# Shaping an antibody against a Bacteroidaceae peptidase-domain protein

A lysine sits in a loop of the target, and both chains of the starting antibody gather around it, meeting its backbone, its hydrocarbon stem and its charged tip. The target is a peptidase S24/S26A/S26B/S26C domain-containing protein from Bacteroidaceae, and the binder is an antibody Fv. Every structure and outcome here is a model's prediction, plausible but untested by experiment.

Target sequence: MKTNLLAFKVTGDSMDDGTRSSFEPGDKLIVQPFSIGDFRNSIGNDLNSFWVIEMKKGVLVRQIVEYANDTIKCHPLNSSEQYTDTFIEIENIVKMYRVMQLQRKPIRYGE

Starting design: VH: QITLKESGPTLVKPTQTLTLTCTFSGFSLSSDEYGASWIRQPPGKALEWLASILGNNLKAYNPSLKSRLTVTKDTSKNQVVLTMTNMDPVDTATYYCARADDIGFGYWGQGTLVTVSS VL: DIQMTQSPSSLSTSVGDRVTITCRASQDISKDVAWYQQKPGKAPKLLIYDASKLQSGVASRFSGSGSGTDFTFTISSLQPEDVATYFCQQYKVMTDTFGQGTKLEIK

A model of the two together, with the target as the first chain:
Amino acid sequence: MKTNLLAFKVTGDSMDDGTRSSFEPGDKLIVQPFSIGDFRNSIGNDLNSFWVIEMKKGVLVRQIVEYANDTIKCHPLNSSEQYTDTFIEIENIVKMYRVMQLQRKPIRYGE
Amino acid sequence: QITLKESGPTLVKPTQTLTLTCTFSGFSLSSDEYGASWIRQPPGKALEWLASILGNNLKAYNPSLKSRLTVTKDTSKNQVVLTMTNMDPVDTATYYCARADDIGFGYWGQGTLVTVSS
Amino acid sequence: DIQMTQSPSSLSTSVGDRVTITCRASQDISKDVAWYQQKPGKAPKLLIYDASKLQSGVASRFSGSGSGTDFTFTISSLQPEDVATYFCQQYKVMTDTFGQGTKLEIK
Repeated sequence: MKTNLLAFKVTGDSMDDGTRSSFEPGDKLIVQPFSIGDFRNSIGNDLNSFWVIEMKKGVLVRQIVEYANDTIKCHPLNSSEQYTDTFIEIENIVKMYRVMQLQRKPIRYGE
Repeated sequence: QITLKESGPTLVKPTQTLTLTCTFSGFSLSSDEYGASWIRQPPGKALEWLASILGNNLKAYNPSLKSRLTVTKDTSKNQVVLTMTNMDPVDTATYYCARADDIGFGYWGQGTLVTVSS
Repeated sequence: DIQMTQSPSSLSTSVGDRVTITCRASQDISKDVAWYQQKPGKAPKLLIYDASKLQSGVASRFSGSGSGTDFTFTISSLQPEDVATYFCQQYKVMTDTFGQGTKLEIK
């Protein structure tokens, strides 16, 4: 039975650390949606994984590096001063999507 | 380094329409992580939120002023624009733009004083 | 709309003293409160988010607490550079609202 996978277009640079394995604006992420309940049950065994986090006012892409007291520590790969680790309480999250695959393709061949 | 800068007229006559522009540097408004908000402060008074255009492209307006406000975003210019109709002397204030997200306003412009007078 | 009632409106105290400022929300806003410092002629600066979390680069003498409707902002030991007006803000709903401010002075 196949899981329901979705595509997410990266729009910001919070996960861009300059390496090919990081996420750049325009990249496509293949993501698996998680209910909040399923997320709570699995994240403790899946630390350092990458997530699309749907919030009330915007959408984050982050690495989840800690989980305790119903709170996740979210790490942006971009080291610029505007991006720092933040703590998010799970009750404030609308939806979680686990990043399964990065798809990056050249738009123009011969570049 | 993120900066925001408000631009527009500093003097407006009653009944005129105010148009203010906020220009972002160091951050792209095409990102869906953050939005922009307009907040004003009459001299010596409290901050009053006016309008937001959020990272998910939803717009929100102060209910008491909604009929007078329009907020738009131009990602190609990295700008957010506020329009406020039918200005009155009570609307004299410093107008700020700020970058908004789900934890508040972490980055603010320096503000621009708009005086409404004959 | 959610109203934020801030008290006191002004406060004068001595360097080294503990400062306490409160905000009360007109309805339950969980922990969706931010606190700002504003010096004359300057834009507000975010100090505390999510009721108790310290913004990056903010001195540890600043703290916040509370949940539901009652929130407290504390300066553990007042410094001369802390002279400012302080505001709370709720962001539980899309229509953000601010407290009326507390003007803090030394003496």

That lysine is Lys57. Binder residues are marked VH or VL, and unmarked residues belong to the target. Numbering runs sequentially along each chain and follows no antibody scheme. Each design is compared with the baseline, meaning the best design so far.

## VL S30D and VL Y49R

Problem: VL Ser30 in CDR-L1 hydrogen-bonds to Glu91, and framework residue VL Tyr49 grazes Thr86 and Phe87. What happens when they become aspartate and arginine?

Solution: Computed binding goes down sharply, and the model cannot place the antibody with confidence. Aspartate may repel Glu91, but either change could be responsible, and neither is kept.

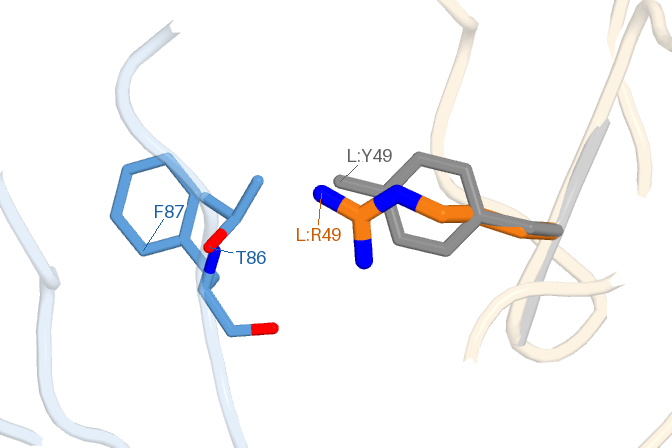
VL Y49R is laid onto the baseline's pose near Thr86 and Phe87, with the old side chain gray, the new one orange and target residues blue. Throughout, dashed lines are the polar contacts of just the one model drawn; the text goes by what most predictions agree on, which may be fewer bonds.

## VH L54E

Problem: VH Leu54 in CDR-H2 rests against Lys57. How does glutamate fare beside that lysine?

Solution: It comes out far behind in the prediction, with no reliable binding geometry. Leucine probably covers the lysine's hydrocarbon stem, a job that suits a carboxylate poorly despite the opposite charge.

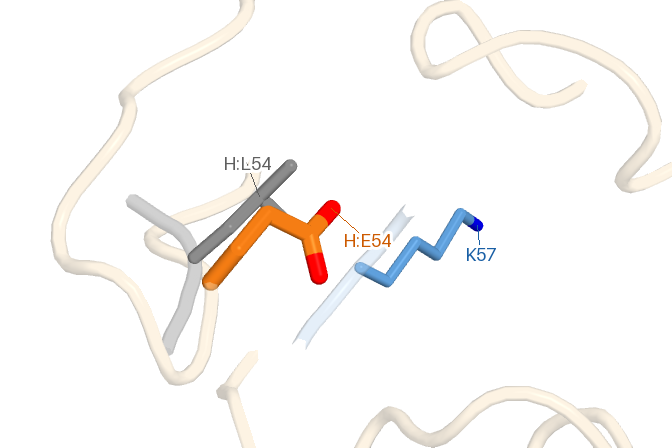
VH L54E is shown beside Lys57.

## VH G55Y and VH D101K

Problem: VH Gly55 in CDR-H2 shares a backbone hydrogen bond with Lys57, which VH Asp101 in CDR-H3 only brushes. What do tyrosine and lysine do in their places?

Solution: The pair is expected to hurt badly, and no convincing complex emerges. Tyrosine might crowd the backbone pairing, or the added positive charge might repel Lys57.

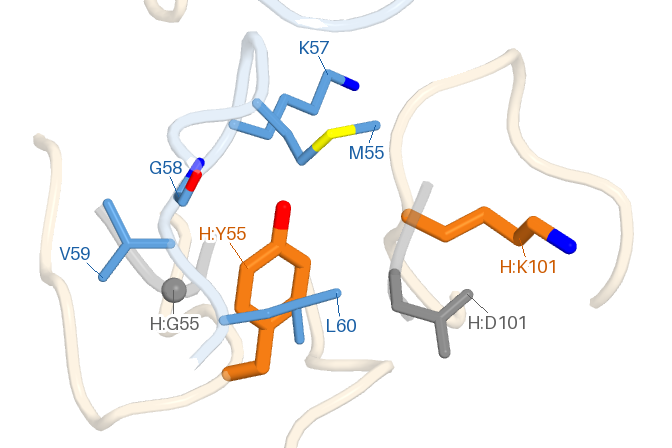
VH G55Y and VH D101K appear with Met55, Lys57, Gly58, Val59 and Leu60.

## VH S31L and VL K92E

Problem: VH Ser31 in CDR-H1 lightly touches Thr11 and Gly12, while VL Lys92 in CDR-L3 hydrogen-bonds through its backbone to Lys56. What follows from leucine at the first site and glutamate at the second?

Solution: Computed binding drops steeply, leaving the antibody's placement uncertain. The contacts do not readily explain this, since one residue is peripheral and the other bonds through its backbone.

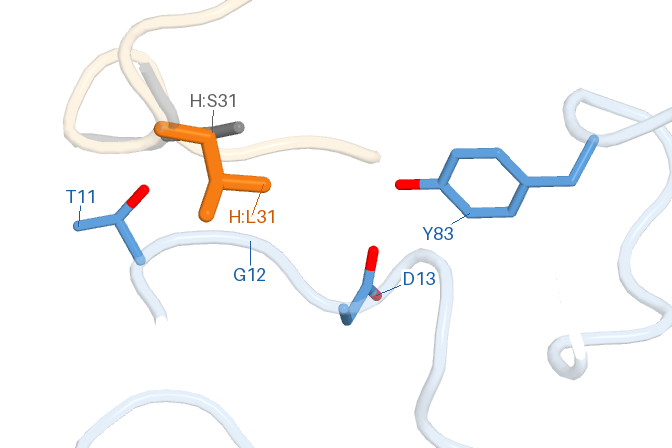
VH S31L is laid onto the baseline's pose near Thr11, Gly12, Asp13 and Tyr83.

## VH E33Y

Problem: VH Glu33 in CDR-H1 forms a salt bridge with Arg62, hydrogen-bonds to Ser14 and lies against Leu60. How does tyrosine compare?

Solution: This design falls far behind in the prediction and finds no dependable pose. A bulky, neutral ring cannot balance the charge of Arg62, which is the likely cost.

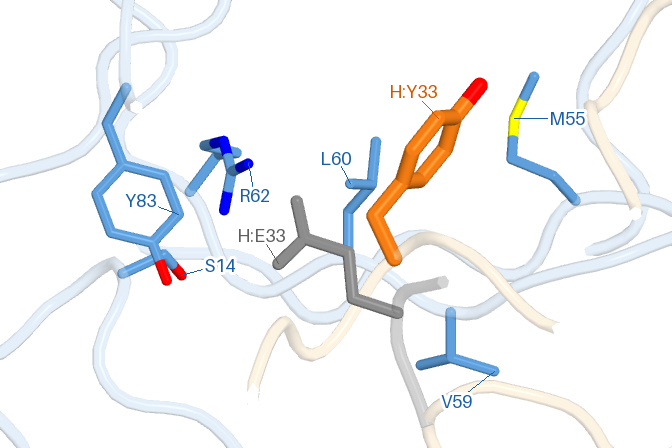
VH E33Y is shown among Ser14, Met55, Val59, Leu60, Arg62 and Tyr83.

## VH S30H and VL S56I

Problem: VH Ser30 in CDR-H1 skims Thr11, and VL Ser56 in CDR-L2 sits against Thr84. What if they grow into histidine and isoleucine?

Solution: Together they are expected to hurt greatly, and the model settles on no clear arrangement. One site or both may lack room for a larger side chain.

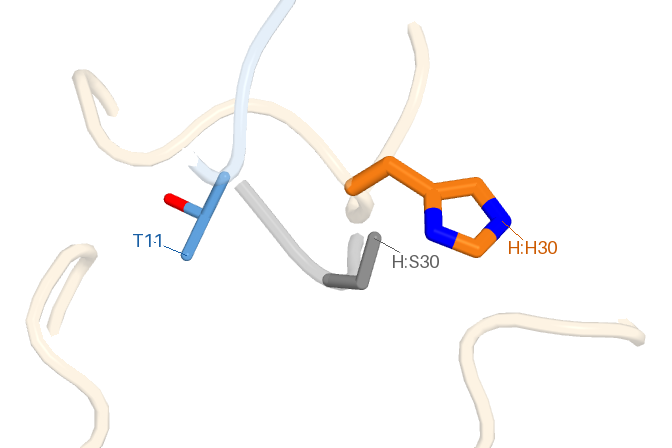
VH S30H is shown next to Thr11.

## VH I103F

Problem: VH Ile103 in CDR-H3 makes no consistent contact with the target. Does phenylalanine make a difference?

Solution: Computed binding goes up, and VH I103F joins the baseline. The ring reaches Met55, Leu60 and Ile88. Covering this hydrophobic patch plausibly helps in this baseline, though that does not make a ring essential.

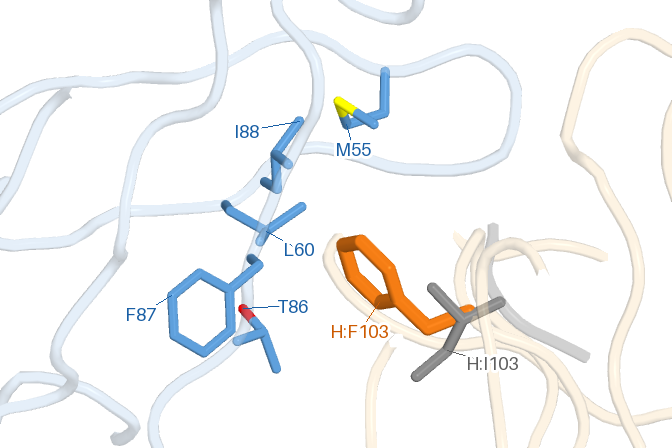
VH I103F appears with Met55, Leu60, Thr86, Phe87 and Ile88.

## VH D102S

Problem: VH Asp102 in CDR-H3 leans on Met55 and Lys57 and hydrogen-bonds to the backbone of Lys56 and Lys57. What does serine do here?

Solution: The design comes out about level in the prediction, so the baseline keeps aspartate. Serine retains only the Met55 contact, while VH Glu33 loses its bond to Ser14 and VH Phe103 leaves Met55. These lost contacts apparently add little on balance.

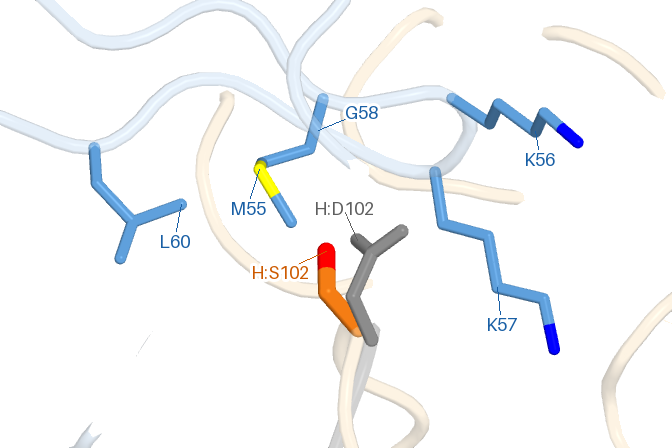
VH D102S is shown with Met55, Lys56, Lys57, Gly58 and Leu60.

## VH E33V and VH G55H

Problem: VH Glu33 engages Ser14, Leu60 and Arg62, and VH Gly55 pairs with the backbone of Lys57. How do valine and histidine serve in their places?

Solution: Computed binding falls a long way, with no trustworthy pose. Losing the salt bridge or crowding the glycine's site would each fit the earlier tyrosine designs, but this pair cannot separate them.

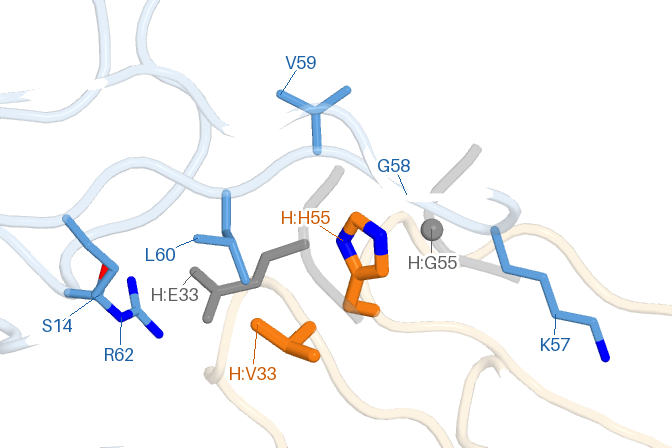
VH E33V and VH G55H appear with Ser14, Lys57, Gly58, Val59, Leu60 and Arg62.

## VH Y34F

Problem: VH Tyr34 in CDR-H1 lies against Tyr83. What comes of removing its hydroxyl?

Solution: The change is expected to help, and it is carried forward. Phenylalanine keeps the Tyr83 contact, the backbone of VL Tyr91 gains a hydrogen bond to Lys56, and VH Glu33 loses its bond to Ser14. Perhaps the ring does the useful work, while the hydroxyl gives up water without finding a good partner.

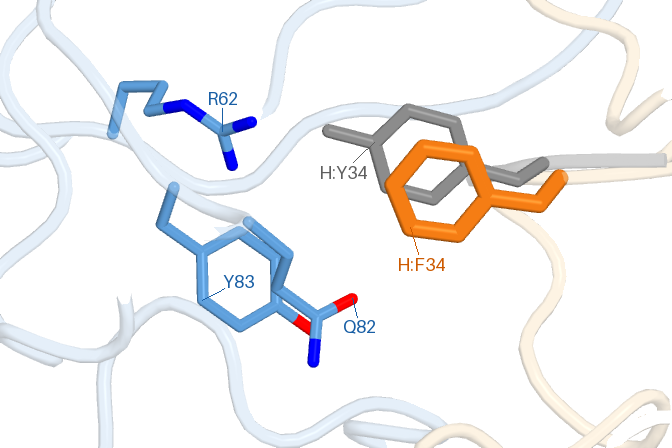
VH Y34F is shown near Arg62, Gln82 and Tyr83.

## VL D96Y

Problem: VL Asp96 in CDR-L3 forms a salt bridge with Lys57. What happens with tyrosine there?

Solution: The prediction puts this design far behind, without a credible docking arrangement. The lysine's tip probably needs its negative partner, and a large ring may also obstruct it.

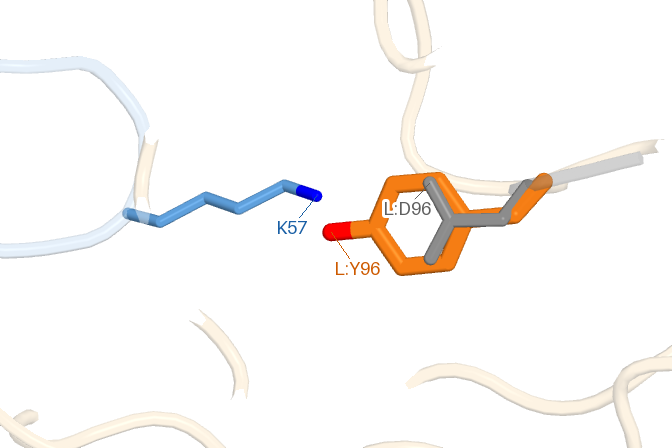
VL D96Y is laid onto the baseline's pose beside Lys57.

## VL K53Y and VL V93D

Problem: VL Lys53 in CDR-L2 rests on Phe87, and VL Val93 in CDR-L3 just reaches Lys56. What do tyrosine and aspartate make of these sites?

Solution: The design comes out ahead in the prediction, and both changes enter the baseline. VL Tyr53 lies across Thr71, Phe87 and Glu89 and hydrogen-bonds to Thr71 and Glu89, whereas VL Asp93 only grazes Lys57. A ring with a polar tip seems suited to this mixed surface, but aspartate may also complement the nearby lysines, so neither gets sole credit.

Elsewhere, VH Arg99 and VH Tyr107 gain hydrogen bonds to the backbones of Gln82 and Glu81, respectively. VH Asp32 loses its packing against Val59, and VL Tyr91 its bond to Lys56.

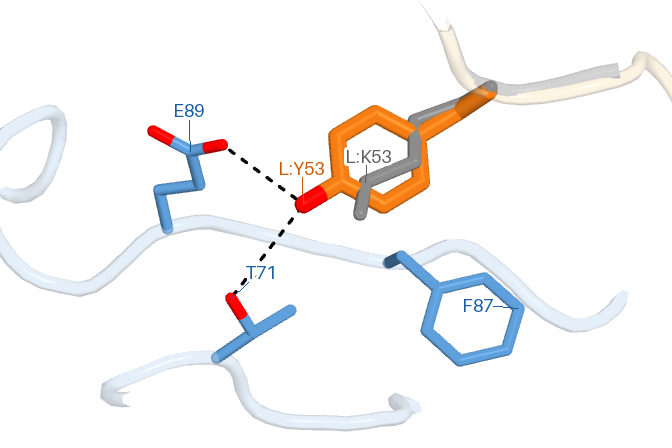
VL K53Y appears with Thr71, Phe87 and Glu89.

## VH F103T

Problem: VH Phe103 now touches Met55, Leu60, Thr86 and Ile88. How does the smaller threonine compare?

Solution: Computed binding is about unchanged, and phenylalanine stays. Threonine makes no lasting contact, VH Glu33 loses its packing against Val59, and VH Asp102 loses a bond to the Gly58 backbone. The contacts do not explain why phenylalanine beats isoleucine yet ties with threonine, although the two comparisons use different baselines.

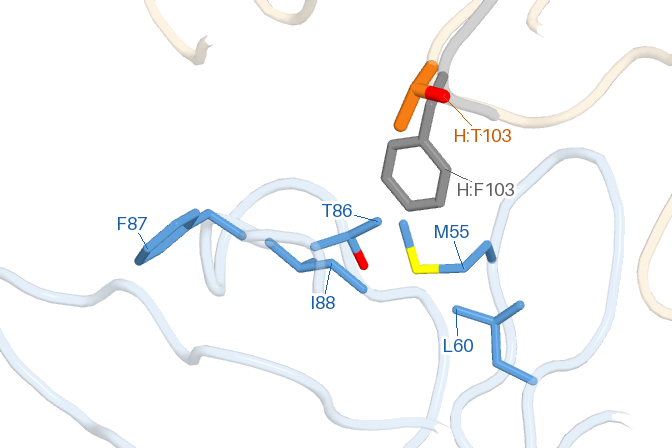
VH F103T is shown with Met55, Leu60, Thr86, Phe87 and Ile88.

## VH R99Q

Problem: VH Arg99 in CDR-H3 hydrogen-bonds to both the side chain and the backbone of Gln82. What does glutamine, another hydrogen-bond donor, do here?

Solution: Computed binding goes down. Glutamine holds no steady contact, and the contacts of VH Glu33 with Val59 and VH Asp102 with Gly58 disappear again. The shorter side chain probably cannot reach Gln82.

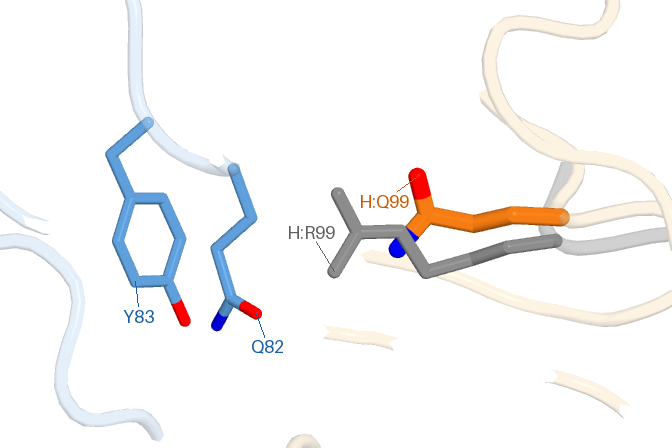
VH R99Q is shown near Gln82 and Tyr83.

## VH F34P

Problem: VH Phe34 sits against Tyr83. What follows when it becomes proline?

Solution: The change is expected to hurt severely, and the model offers no assured placement. Proline removes the aromatic ring that tyrosine and phenylalanine share, and it may distort the CDR-H1 backbone as well.

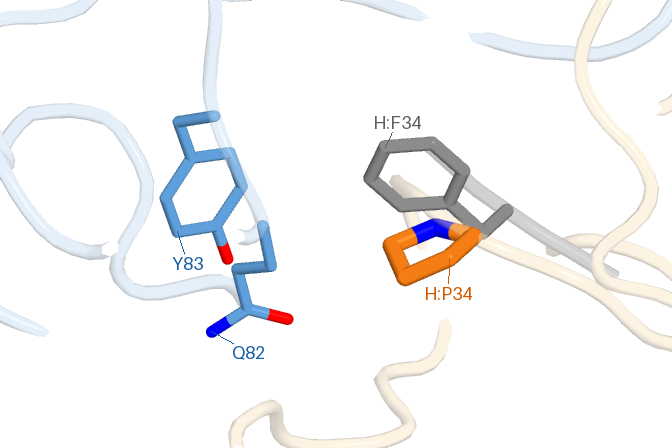
VH F34P appears beside Gln82 and Tyr83.

## VH R99G

Problem: VH Arg99 still bonds to Gln82 in the baseline. What if it becomes glycine?

Solution: The design lands far behind in the prediction. Glycine makes no stable contact, the same Val59 and Gly58 contacts go, and VH Phe34 also parts from Tyr83. The backbones of VH Gln1 and VH Ile2 gain bonds to Gln82, and VH Asp32 packs against Val59 again, evidently without compensating. Glycine may cost more than glutamine because it also leaves the neighbouring ring unsupported.

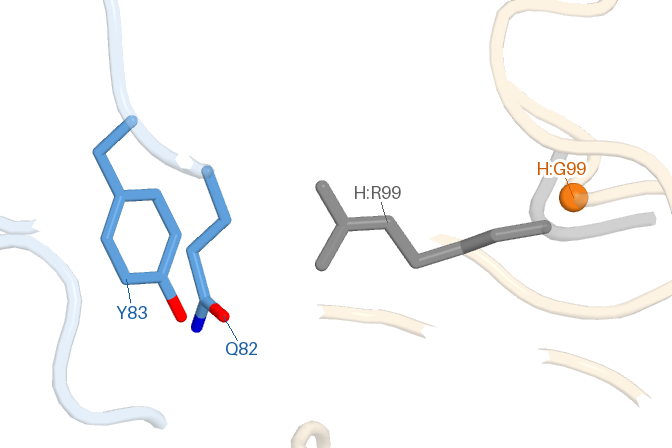
VH R99G is shown with Gln82 and Tyr83.

## VH Y34F, VH I103F, VL K53Y and VL V93D together

The best design carries these four changes. It comes out far ahead of the start in the prediction, with a confidently modelled interface.

Final design: VH: QITLKESGPTLVKPTQTLTLTCTFSGFSLSSDEFGASWIRQPPGKALEWLASILGNNLKAYNPSLKSRLTVTKDTSKNQVVLTMTNMDPVDTATYYCARADDFGFGYWGQGTLVTVSS VL: DIQMTQSPSSLSTSVGDRVTITCRASQDISKDVAWYQQKPGKAPKLLIYDASYLQSGVASRFSGSGSGTDFTFTISSLQPEDVATYFCQQYKDMTDTFGQGTKLEIK

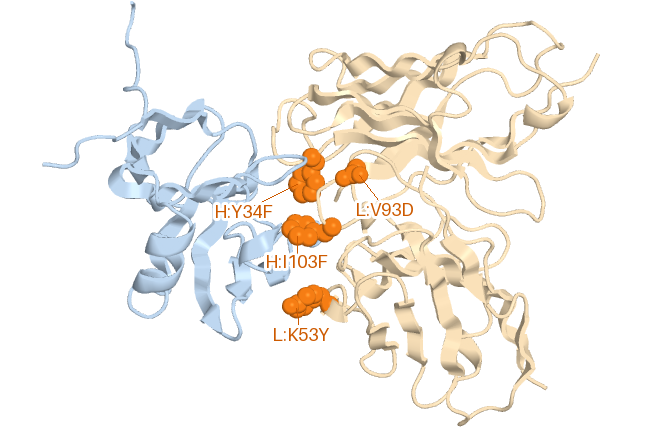
The whole final complex shows the target in pale blue and the binder in pale orange, with side chains that differ from the start as orange spheres.

## What this target wants from a binder

The predictions favor meeting each part of Lys57 with matching chemistry: acidic VL Asp96 for its charge, hydrophobic VH Leu54 for its stem, and VH Gly55 for its backbone, though that glycine is only ever changed alongside another residue. They also favor acidic VH Glu33 opposite Arg62, the long donor VH Arg99 at Gln82, and a plain aromatic ring, VH Phe34, against Tyr83.

VL Tyr53, spanning Thr71, Phe87 and Glu89, is favored together with VL Asp93. The middle of CDR-H3 looks more forgiving: VH Phe103 covers a hydrophobic patch, yet threonine there, or serine for VH Asp102, leaves computed binding about level.

The predictions argue against removing the acidic partner of Lys57 or Arg62, putting an acid in place of VH Leu54, shortening VH Arg99, or replacing VH Phe34 with proline. Added bulk or altered charge around the rim also calls for caution, since several such paired changes are expected to hurt badly.